Substitutions in a minibinder against a TIGR01244 family phosphatase

The target is a TIGR01244 family phosphatase from Gammaproteobacteria.

Target sequence: METFRHLTSGLAVAAQLQPADMARAAADGFTKVVNNRPDDEEAGQPHSSVMRDAAEAAGLEYEYLPVIAGNLTDDNVLEFDQLLRASNGPVLMFCRSGTRCTHLWALQQAWTRQQPLECIVAAAAQAGYDIQALIPRMHRR

Starting binder sequence: QIESEDDEIIVFIYIDVIKHMYSKGVSLELIKEMIKLLILFIKTGDEKYLDEIEKKIEEYMKSFD

Predicted starting complex, target first:
């Protein structure tokens, strides 16, 4: 059973979910699931379409926003920012380990000046993610 | 040559990241490459050297995925 790791009161990240996790996400009050993991990254990985069907069956909105490992782009961050602005409730994001989800969130927060960089880093650390190497990119934009 | 306070702050940020990566056991070869690129940025002010450092940082971070 995957842990939902809260970065804010309205946003959490997780490692690879399974279809059965969608009912739990809905019960916890999430309204949207964002899949940041490209299809076919690992054998046995649930396809995005399977995850979408499970999310929608649980009453959740579902977005597929793949982030290539080692190539998190500025466009990924812009698309994620647009997604957040269109969201009407708590959001759950997942990838393989939750790391790409956390980086995407951290860059969105930093580039839209939602909070000081030290607060972003501390929230990630409290959720279990060391994003210290991301700080230069958070600062440069 | 870098001239602004913002460029000086950026240099310190990269130094802190290099120290962090060193503490995590990253190879001395990679650390030396990043330091060399940072020195080139300091001397020229050309942000292409920071872009090269960022590519190395991204490769490092991929290992945590």
């Amino acid at each position: 059973m995957e842990t939902f790791r809260h970065l804010t009161s309205g946003l959490a990240v997780a490692a690879q979910l399974q279809p059965a996790d969608m009912a739990r996400a809905a019960a916890d009050g999430f309204t949207k699931v964002v899949n940041n993991r490209p299809d076919d990254e690992e054998a046995g990985q649930p396809h995005s379409s399977v995850m979408r069907d499970a999310a929608e069956a649980a009453g959740l909105e579902y977005e597929y926003l793949p982030v290539i490992a080692g190539n998190l782009t500025d466009d990924n961050v812009l698309e994620f920012d647009q997604l957040l602005r269109a969201s009407n409730g708590p959001v759950l994001m997942f990838c393989r380990s939750g790391t790409r989800c956390t980086h995407l969130w951290a860059l969105q927060q930093a580039w839209t000046r939602q909070q000081p960089l030290e607060c972003i880093v501390a929230a990630a650390a409290q959720a279990g993610y060391d994003i210290q190497a991301l700080i230069p990119r958070m600062h440069r934009r | 040559q870098i001239e602004s306070e913002d460029d000086e702050i950026i240099v310190f940020i990269y130094i802190d990241v290099i120290k962090h990566m060193y503490s995590k056991g990253v190879s001395l070869e990679l650390i030396k490459e990043m330091i060399k690129l940072l020195i080139l940025f300091i001397k020229t002010g050309d942000e292409k050297y920071l872009d090269e450092i960022e590519k190395k940082i991204e490769e490092y971070m991929k290992s945590f995925d």

All structures and binding effects described here were predicted by computation, not measured at the bench.

Mutant 1 was M61E+F64L, in the binder's third helix. Met61 lay against the target's His103, Ala133 and Leu134, while Phe64 grazed its Ser97 and Thr99. The predicted verdict for binding was no real change, so the starting design remained the reference. Glu61 kept His103 and Ala133 and hydrogen-bonded to the Leu134 backbone, and Leu64 stayed peripheral. The site apparently tolerated a charged side chain that could reach a polar partner.

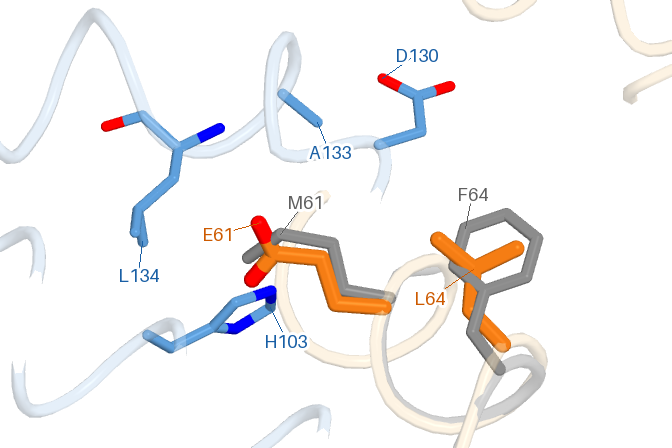
M61E+F64L near target His103, Asp130, Ala133 and Leu134, with old side chains gray, new ones orange and target residues blue. Only one of the repeated predictions is pictured each time, with dashes for its possible hydrogen bonds; only those that persist from model to model count as bonds in the text.

Mutant 2 was I13A+K24L+E47M. In the first helix, Ile13 covered the target's Ile135, Pro136 and His139, and Lys24 brushed its Asp130; in the third, Glu47 formed a salt bridge with target Arg140. Predicted affinity came out about even with the reference, which was kept. Ala13 held only Pro136, Leu24 had no stable contact, and Met47 hardly reached Arg140. New contacts from binder Ile9 to His139 and binder Tyr14 to Arg140 may have compensated.

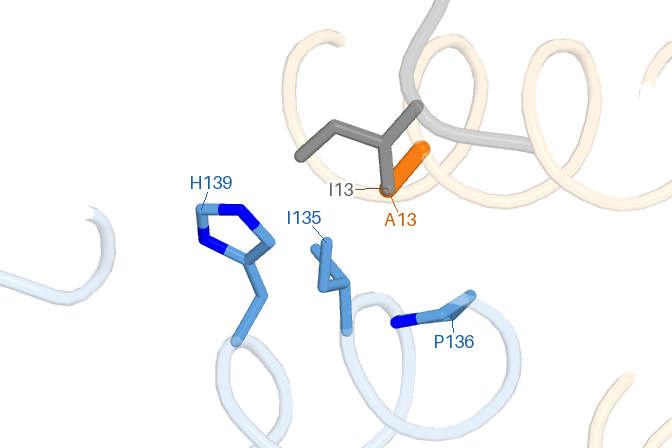
I13A beside target Ile135, Pro136 and His139.

Mutant 3 was E54V+M61A. Glu54, in the third helix, sat just within reach of the target's Pro136, Arg137 and Arg140, and Met61 filled the space by its His103, Ala133 and Leu134. With these applied, binding was expected to weaken sharply, and the mutant was dropped. Val54 met Arg137, but Ala61 only skimmed His103, and binder Ile13 lost Ile135 and Pro136. Either the gap left at 61 or the loss of an acid near the arginines could have been responsible.

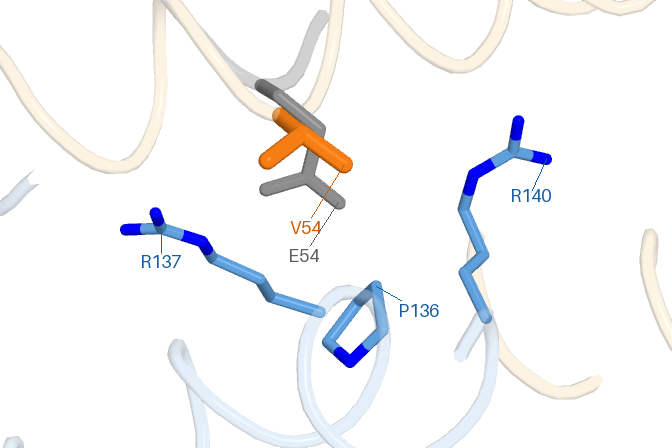
E54V beside target Pro136, Arg137 and Arg140.

Mutant 4 was I10F+D51Y+E54D. Ile10, in the first helix, touched the target's His139, Asp51 in the third paired with its Arg140, and Glu54 lay loosely nearby. The computed verdict was essentially no change, and the reference stood. Phe10 reached both His139 and Arg140. The salt bridges from binder positions 47 and 51 disappeared, but Asp54 formed its own with Arg140, suggesting that these acids could stand in for one another.

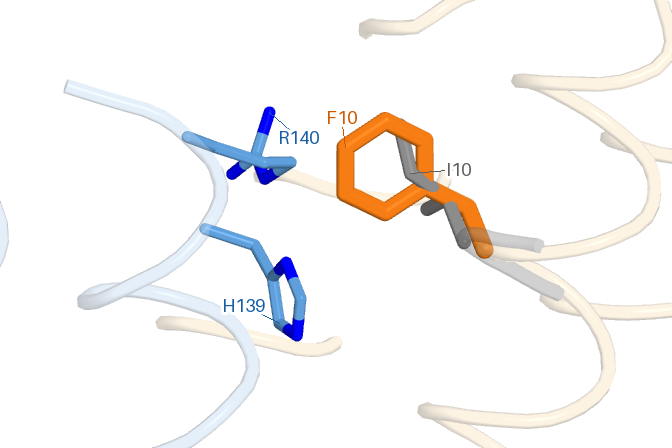
I10F beside target His139 and Arg140.

Mutant 5 was K24V+I57A+D65N. Lys24 was marginal to the target's Asp130, and Ile57, in the third helix, rested on its Ala133. The C-terminal Asp65 made a backbone hydrogen bond with target Arg96 and a salt bridge with Arg100. Predicted affinity fell far behind the reference, which stayed. Val24 had no lasting contact and Ala57 scarcely reached Ala133. Asn65 hydrogen-bonded to target Ser97 and still touched Arg100, but without the salt bridge. Lost charge and lost hydrophobic bulk were both plausible causes.

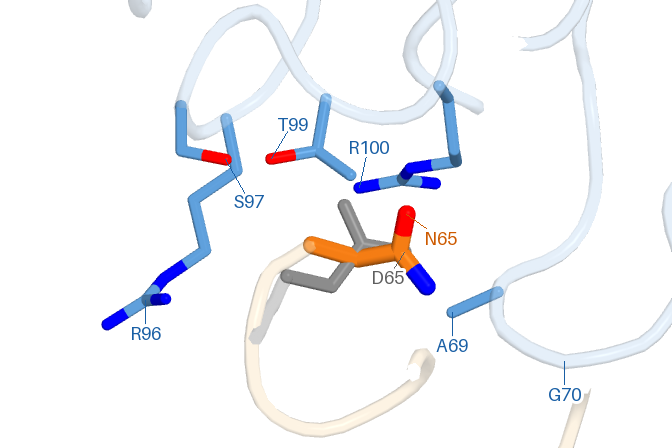
D65N among target Ala69, Gly70, Arg96, Ser97, Thr99 and Arg100.

Mutant 6 was E54K+D65V, replacing the acid near the target's Arg137 and Arg140 and the one paired with its Arg100. The association was predicted to weaken greatly, and neither substitution was kept. The binder could not be placed reliably, so its new contacts were unknown. Removing negative charge and adding a lysine opposite an arginine-rich surface would probably be unfavorable.

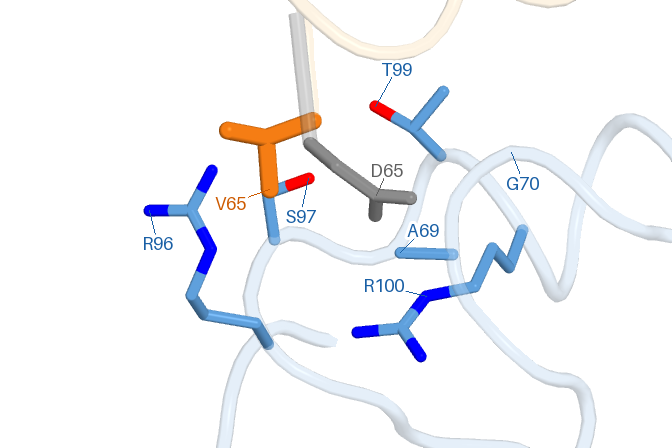
D65V, overlaid on the earlier design's pose, with target Ala69, Gly70, Arg96, Ser97, Thr99 and Arg100.

Mutant 7 was E58Q+M61I. Glu58, in the third helix, lay against Gly70 in a target loop and hydrogen-bonded to the backbone of Asn71 and Leu72; Met61 contacted the target's His103, Ala133 and Leu134. The predicted verdict was an improvement, and this became the reference. Gln58 preserved the hydrogen bonds and added packing against Asn71. Ile61 kept His103 and Ala133, and binder Ile10 gained Pro136. An amide can donate as well as accept hydrogen bonds, and costs less to bury than a carboxylate, which may have helped, although neither substitution was tested alone.

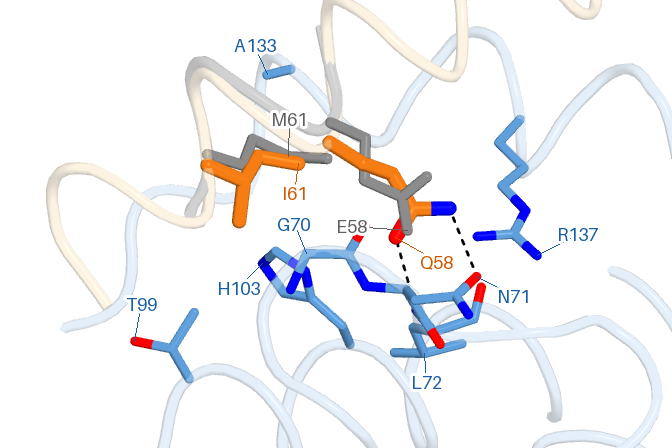
E58Q+M61I with target Gly70, Asn71, Leu72, Thr99, His103, Ala133 and Arg137.

Mutant 8 was I10L+D51E. Ile10 now touched the target's Pro136, His139 and Arg140, and Asp51 was salt-bridged to Arg140. Modelled affinity came out level with the reference, and neither substitution was adopted. Leu10 retained only Arg140, while the longer Glu51 made just glancing contact with it. The contacts given up seemed dispensable, perhaps because other binder residues also surrounded that arginine.

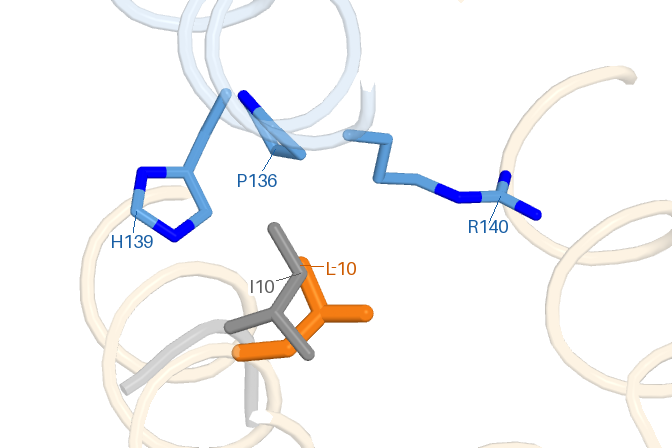
I10L beside target Pro136, His139 and Arg140.

Mutant 9 was E59R+D65P. Glu59, in the third helix, grazed the target's Gly70, while Asp65 engaged its Arg96, Ser97 and Arg100. With these in place, binding was expected to weaken considerably, so the reference was unchanged. Arg59 found no consistent partner, and Pro65 kept only a backbone hydrogen bond with Ser97. Loss of the Arg100 salt bridge was again a likely cause, though proline's rigidity and the charge reversal at 59 could have contributed.

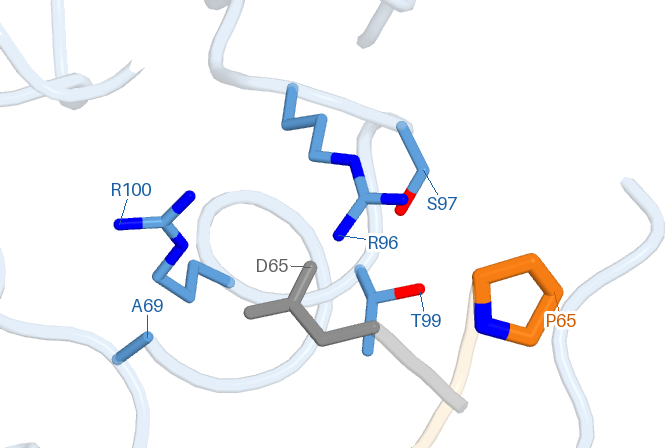
D65P among target Ala69, Arg96, Ser97, Thr99 and Arg100.

Mutant 10 was L50F+E54M+Q58M, all in the third helix. Leu50 leaned on the target's Arg140, Glu54 lay near its Arg137, and Gln58 held the loop from Gly70 to Leu72. The computed verdict was severe impairment, and the mutant was discarded. Phe50 lost Arg140, Met54 settled against Pro136, and Met58 left the loop, merely brushing Arg137. Methionine cannot reproduce an amide's hydrogen bonds, which probably accounted for part of the loss.

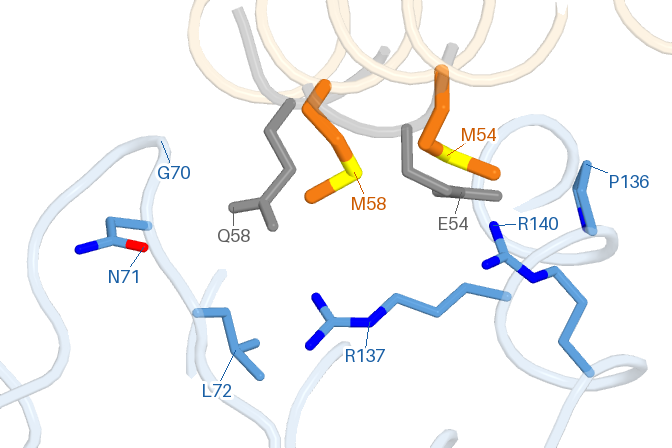
Q58M+E54M with target Gly70, Asn71, Leu72, Pro136, Arg137 and Arg140.

Mutant 11 was D16W+I61L. Asp16, in the first helix, was at the fringe of the target's Gln132, and Ile61 contacted its His103 and Ala133. Predicted affinity was about equal to that of the reference, which was retained. Trp16 lay across Gln132 and Ile135, and Leu61 made the same contacts as isoleucine. The extra aromatic surface brought no evident gain, possibly because binder Ile10 lost Pro136 and Asp65 lost its hydrogen bond to Ser97.

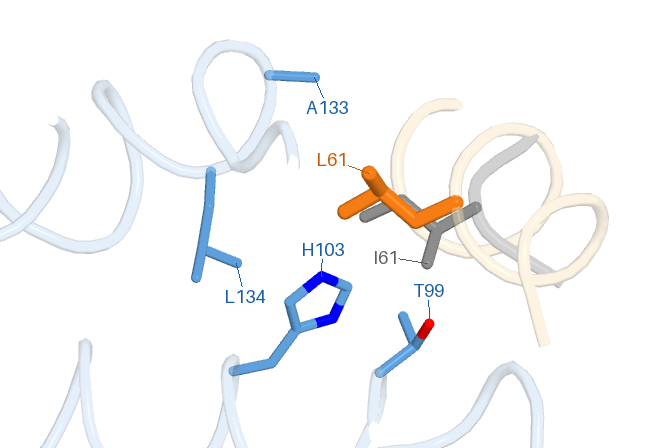
I61L beside target Thr99, His103, Ala133 and Leu134.

Mutant 12 was H20E+E54L+I57Y. His20, in the first helix, touched the target's Gln132, Glu54 sat near its Arg137 and Arg140, and Ile57 covered its Ala133. Binding was predicted to weaken drastically, and nothing was carried forward. No trustworthy arrangement of the complex emerged, so explanations were speculative. Glu20 might have repelled target Asp130, Tyr57 might have been too large, and Leu54 removed an acid from a basic neighborhood.

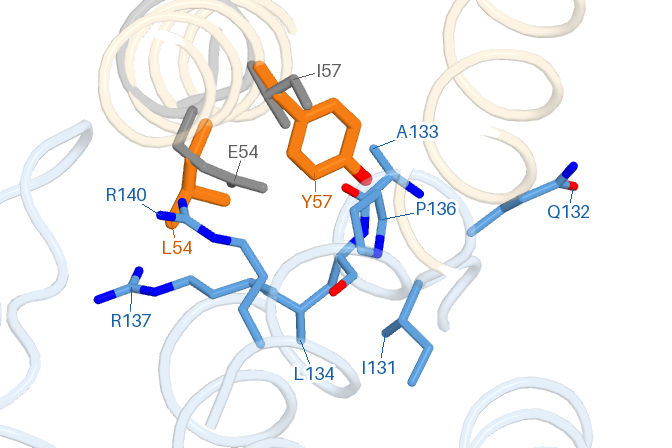
E54L+I57Y, overlaid on the earlier design's pose, with target Ile131, Gln132, Ala133, Leu134, Pro136, Arg137 and Arg140.

Mutant 13 was Q58N+D65V. Gln58 hydrogen-bonded to the backbone of the target's Asn71 and Leu72, and Asp65 paired with its Arg100. The modelled verdict was a large impairment, leaving the reference in place. Asn58, one methylene shorter, seemed unable to span the gap and only skimmed Gly70. Val65 touched Ala69 and Arg100 but could not form a salt bridge. Both polar anchors were compromised together, so their shares could not be separated.

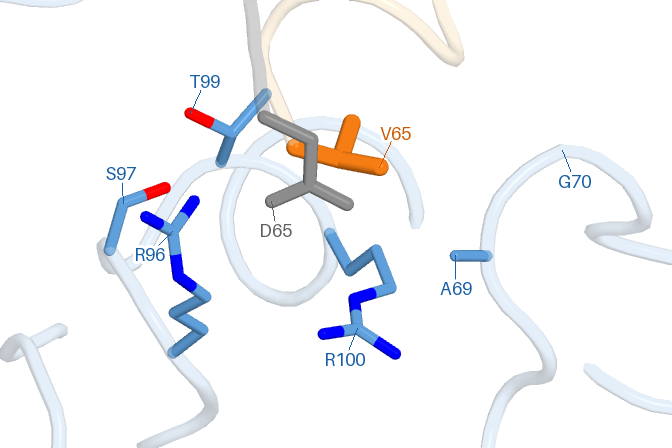
D65V among target Ala69, Gly70, Arg96, Ser97, Thr99 and Arg100.

Mutant 14 was I10L+H20Y. Ile10 contacted the target's Pro136, His139 and Arg140, and His20 its Gln132. Predicted affinity came out ahead, making this the new reference. Leu10 again kept only Arg140. Tyr20 retained Gln132 and both lay against and hydrogen-bonded to target Asp130, a partner His20 had reached in the starting design. Since I10L had been part of the neutral mutant 8, tyrosine's longer reach and larger ring were the likelier source of the gain.

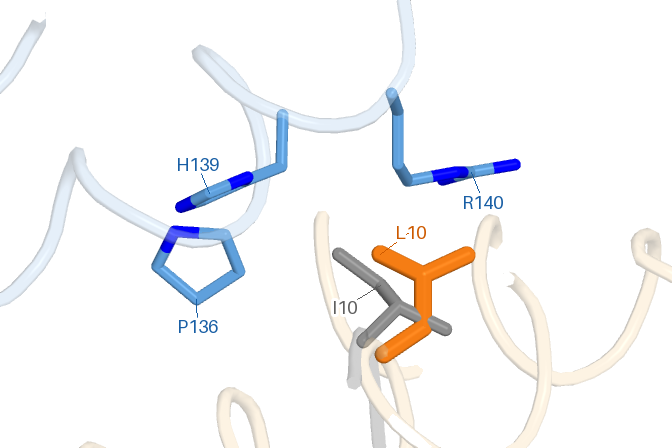
I10L with target Pro136, His139 and Arg140.

Mutant 15 was I13M+V17Q+D51Y. Ile13 covered the target's Ile135, Pro136 and His139, Val17 in the same helix sat against its Ala133 and Pro136, and Asp51 paired with its Arg140. Binding was expected to weaken markedly, and the mutant was set aside. Met13 and Gln17 kept the same partners, and Tyr51 hydrogen-bonded to Arg140. However, Arg140 lost its packing with binder Tyr14 and its salt bridges with positions 47 and 51, this time with no replacement from 54. That may have mattered, as may fitting a long polar glutamine against a nonpolar patch.

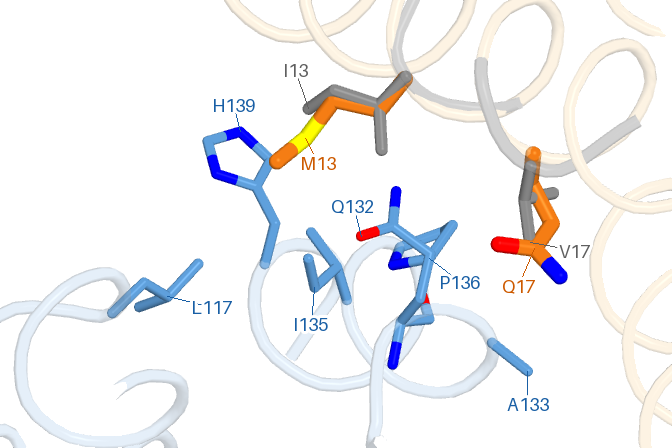
I13M+V17Q with target Leu117, Gln132, Ala133, Ile135, Pro136 and His139.

Mutant 16 was I9L+F12V+V17T, all in the first helix. Ile9 and Phe12 had no persistent contact with the target, while Val17 touched its Ala133 and Pro136. The predicted verdict was an improvement, and this became the reference. Leu9 and Val12 remained out of contact, and Thr17, similar in shape to valine, kept the same partners. The contacts did not explain the gain.

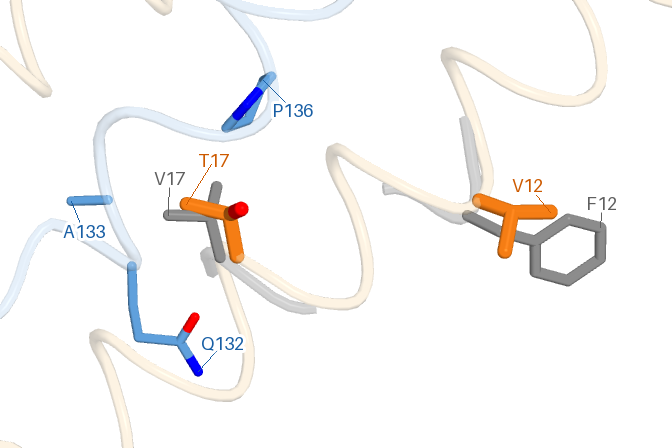
V17T+F12V with target Gln132, Ala133 and Pro136.

Mutant 17 was E54A+Q58L+K62S, in the third helix. Glu54 now rested against the target's Arg137, Gln58 gripped its loop from Gly70 to Leu72, and Lys62 lay along its Ala69 and Gly70. Computed affinity fell far behind the reference, which was kept. The binder shifted, Ala54 lost contact, and Leu58 and Ser62 only brushed the loop. As with methionine and asparagine at 58, the backbone hydrogen bonds vanished, a probable contributor to the loss.

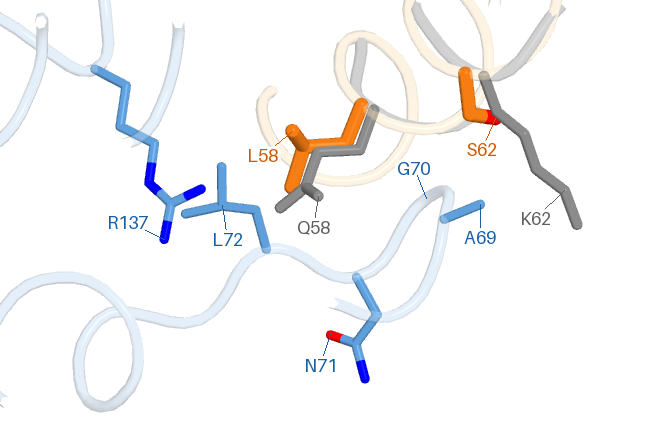
Q58L+K62S with target Ala69, Gly70, Asn71, Leu72 and Arg137.

The best design was therefore mutant 16, carrying I9L+I10L+F12V+V17T+H20Y+E58Q+M61I. It was predicted to bind far better than the starting design, with a confidently modelled interface.

Final binder sequence: QIESEDDELLVVIYIDTIKYMYSKGVSLELIKEMIKLLILFIKTGDEKYLDEIEKKIQEYIKSFD

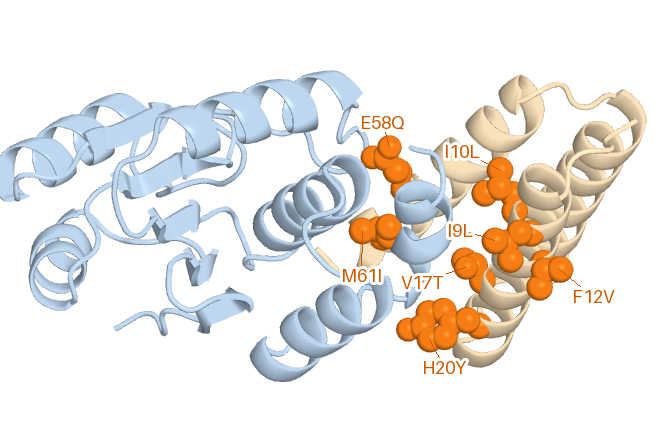
The final complex, with the target pale blue, the binder pale orange and side chains that differ from the start as orange spheres.

Because substitutions came in groups, the preferences at individual positions were inferences. The predictions favored polar anchors around a compact, mostly nonpolar center. The binder's anchors were Asp65, paired with target Arg100; Gln58, long enough to hydrogen-bond to the target's Asn71 and Leu72 backbone; and Tyr20, reaching target Asp130. They also favored an acid at binder position 54, near the target's Arg137 and Arg140. The binder's Glu47, Leu50 and Asp51 surrounded Arg140, although individual salt bridges there appeared expendable.

In the center, the target's Ala133 and Pro136 suited moderately sized binder side chains: isoleucine at 57, threonine or valine at 17, and isoleucine or leucine at 61, where methionine and glutamate were also tolerated. Binder Leu10, Ile13 and Tyr14 covered the stretch from target Ile135 to Arg140, with some latitude at 10 and 13. The substitutions to avoid, all seen only in mutants predicted to bind far worse, included removing the acid at 54 or 65, placing a shorter or nonpolar residue at 58, alanine at 57 or 61, tyrosine at 57, glutamine at 17 and glutamate at 20.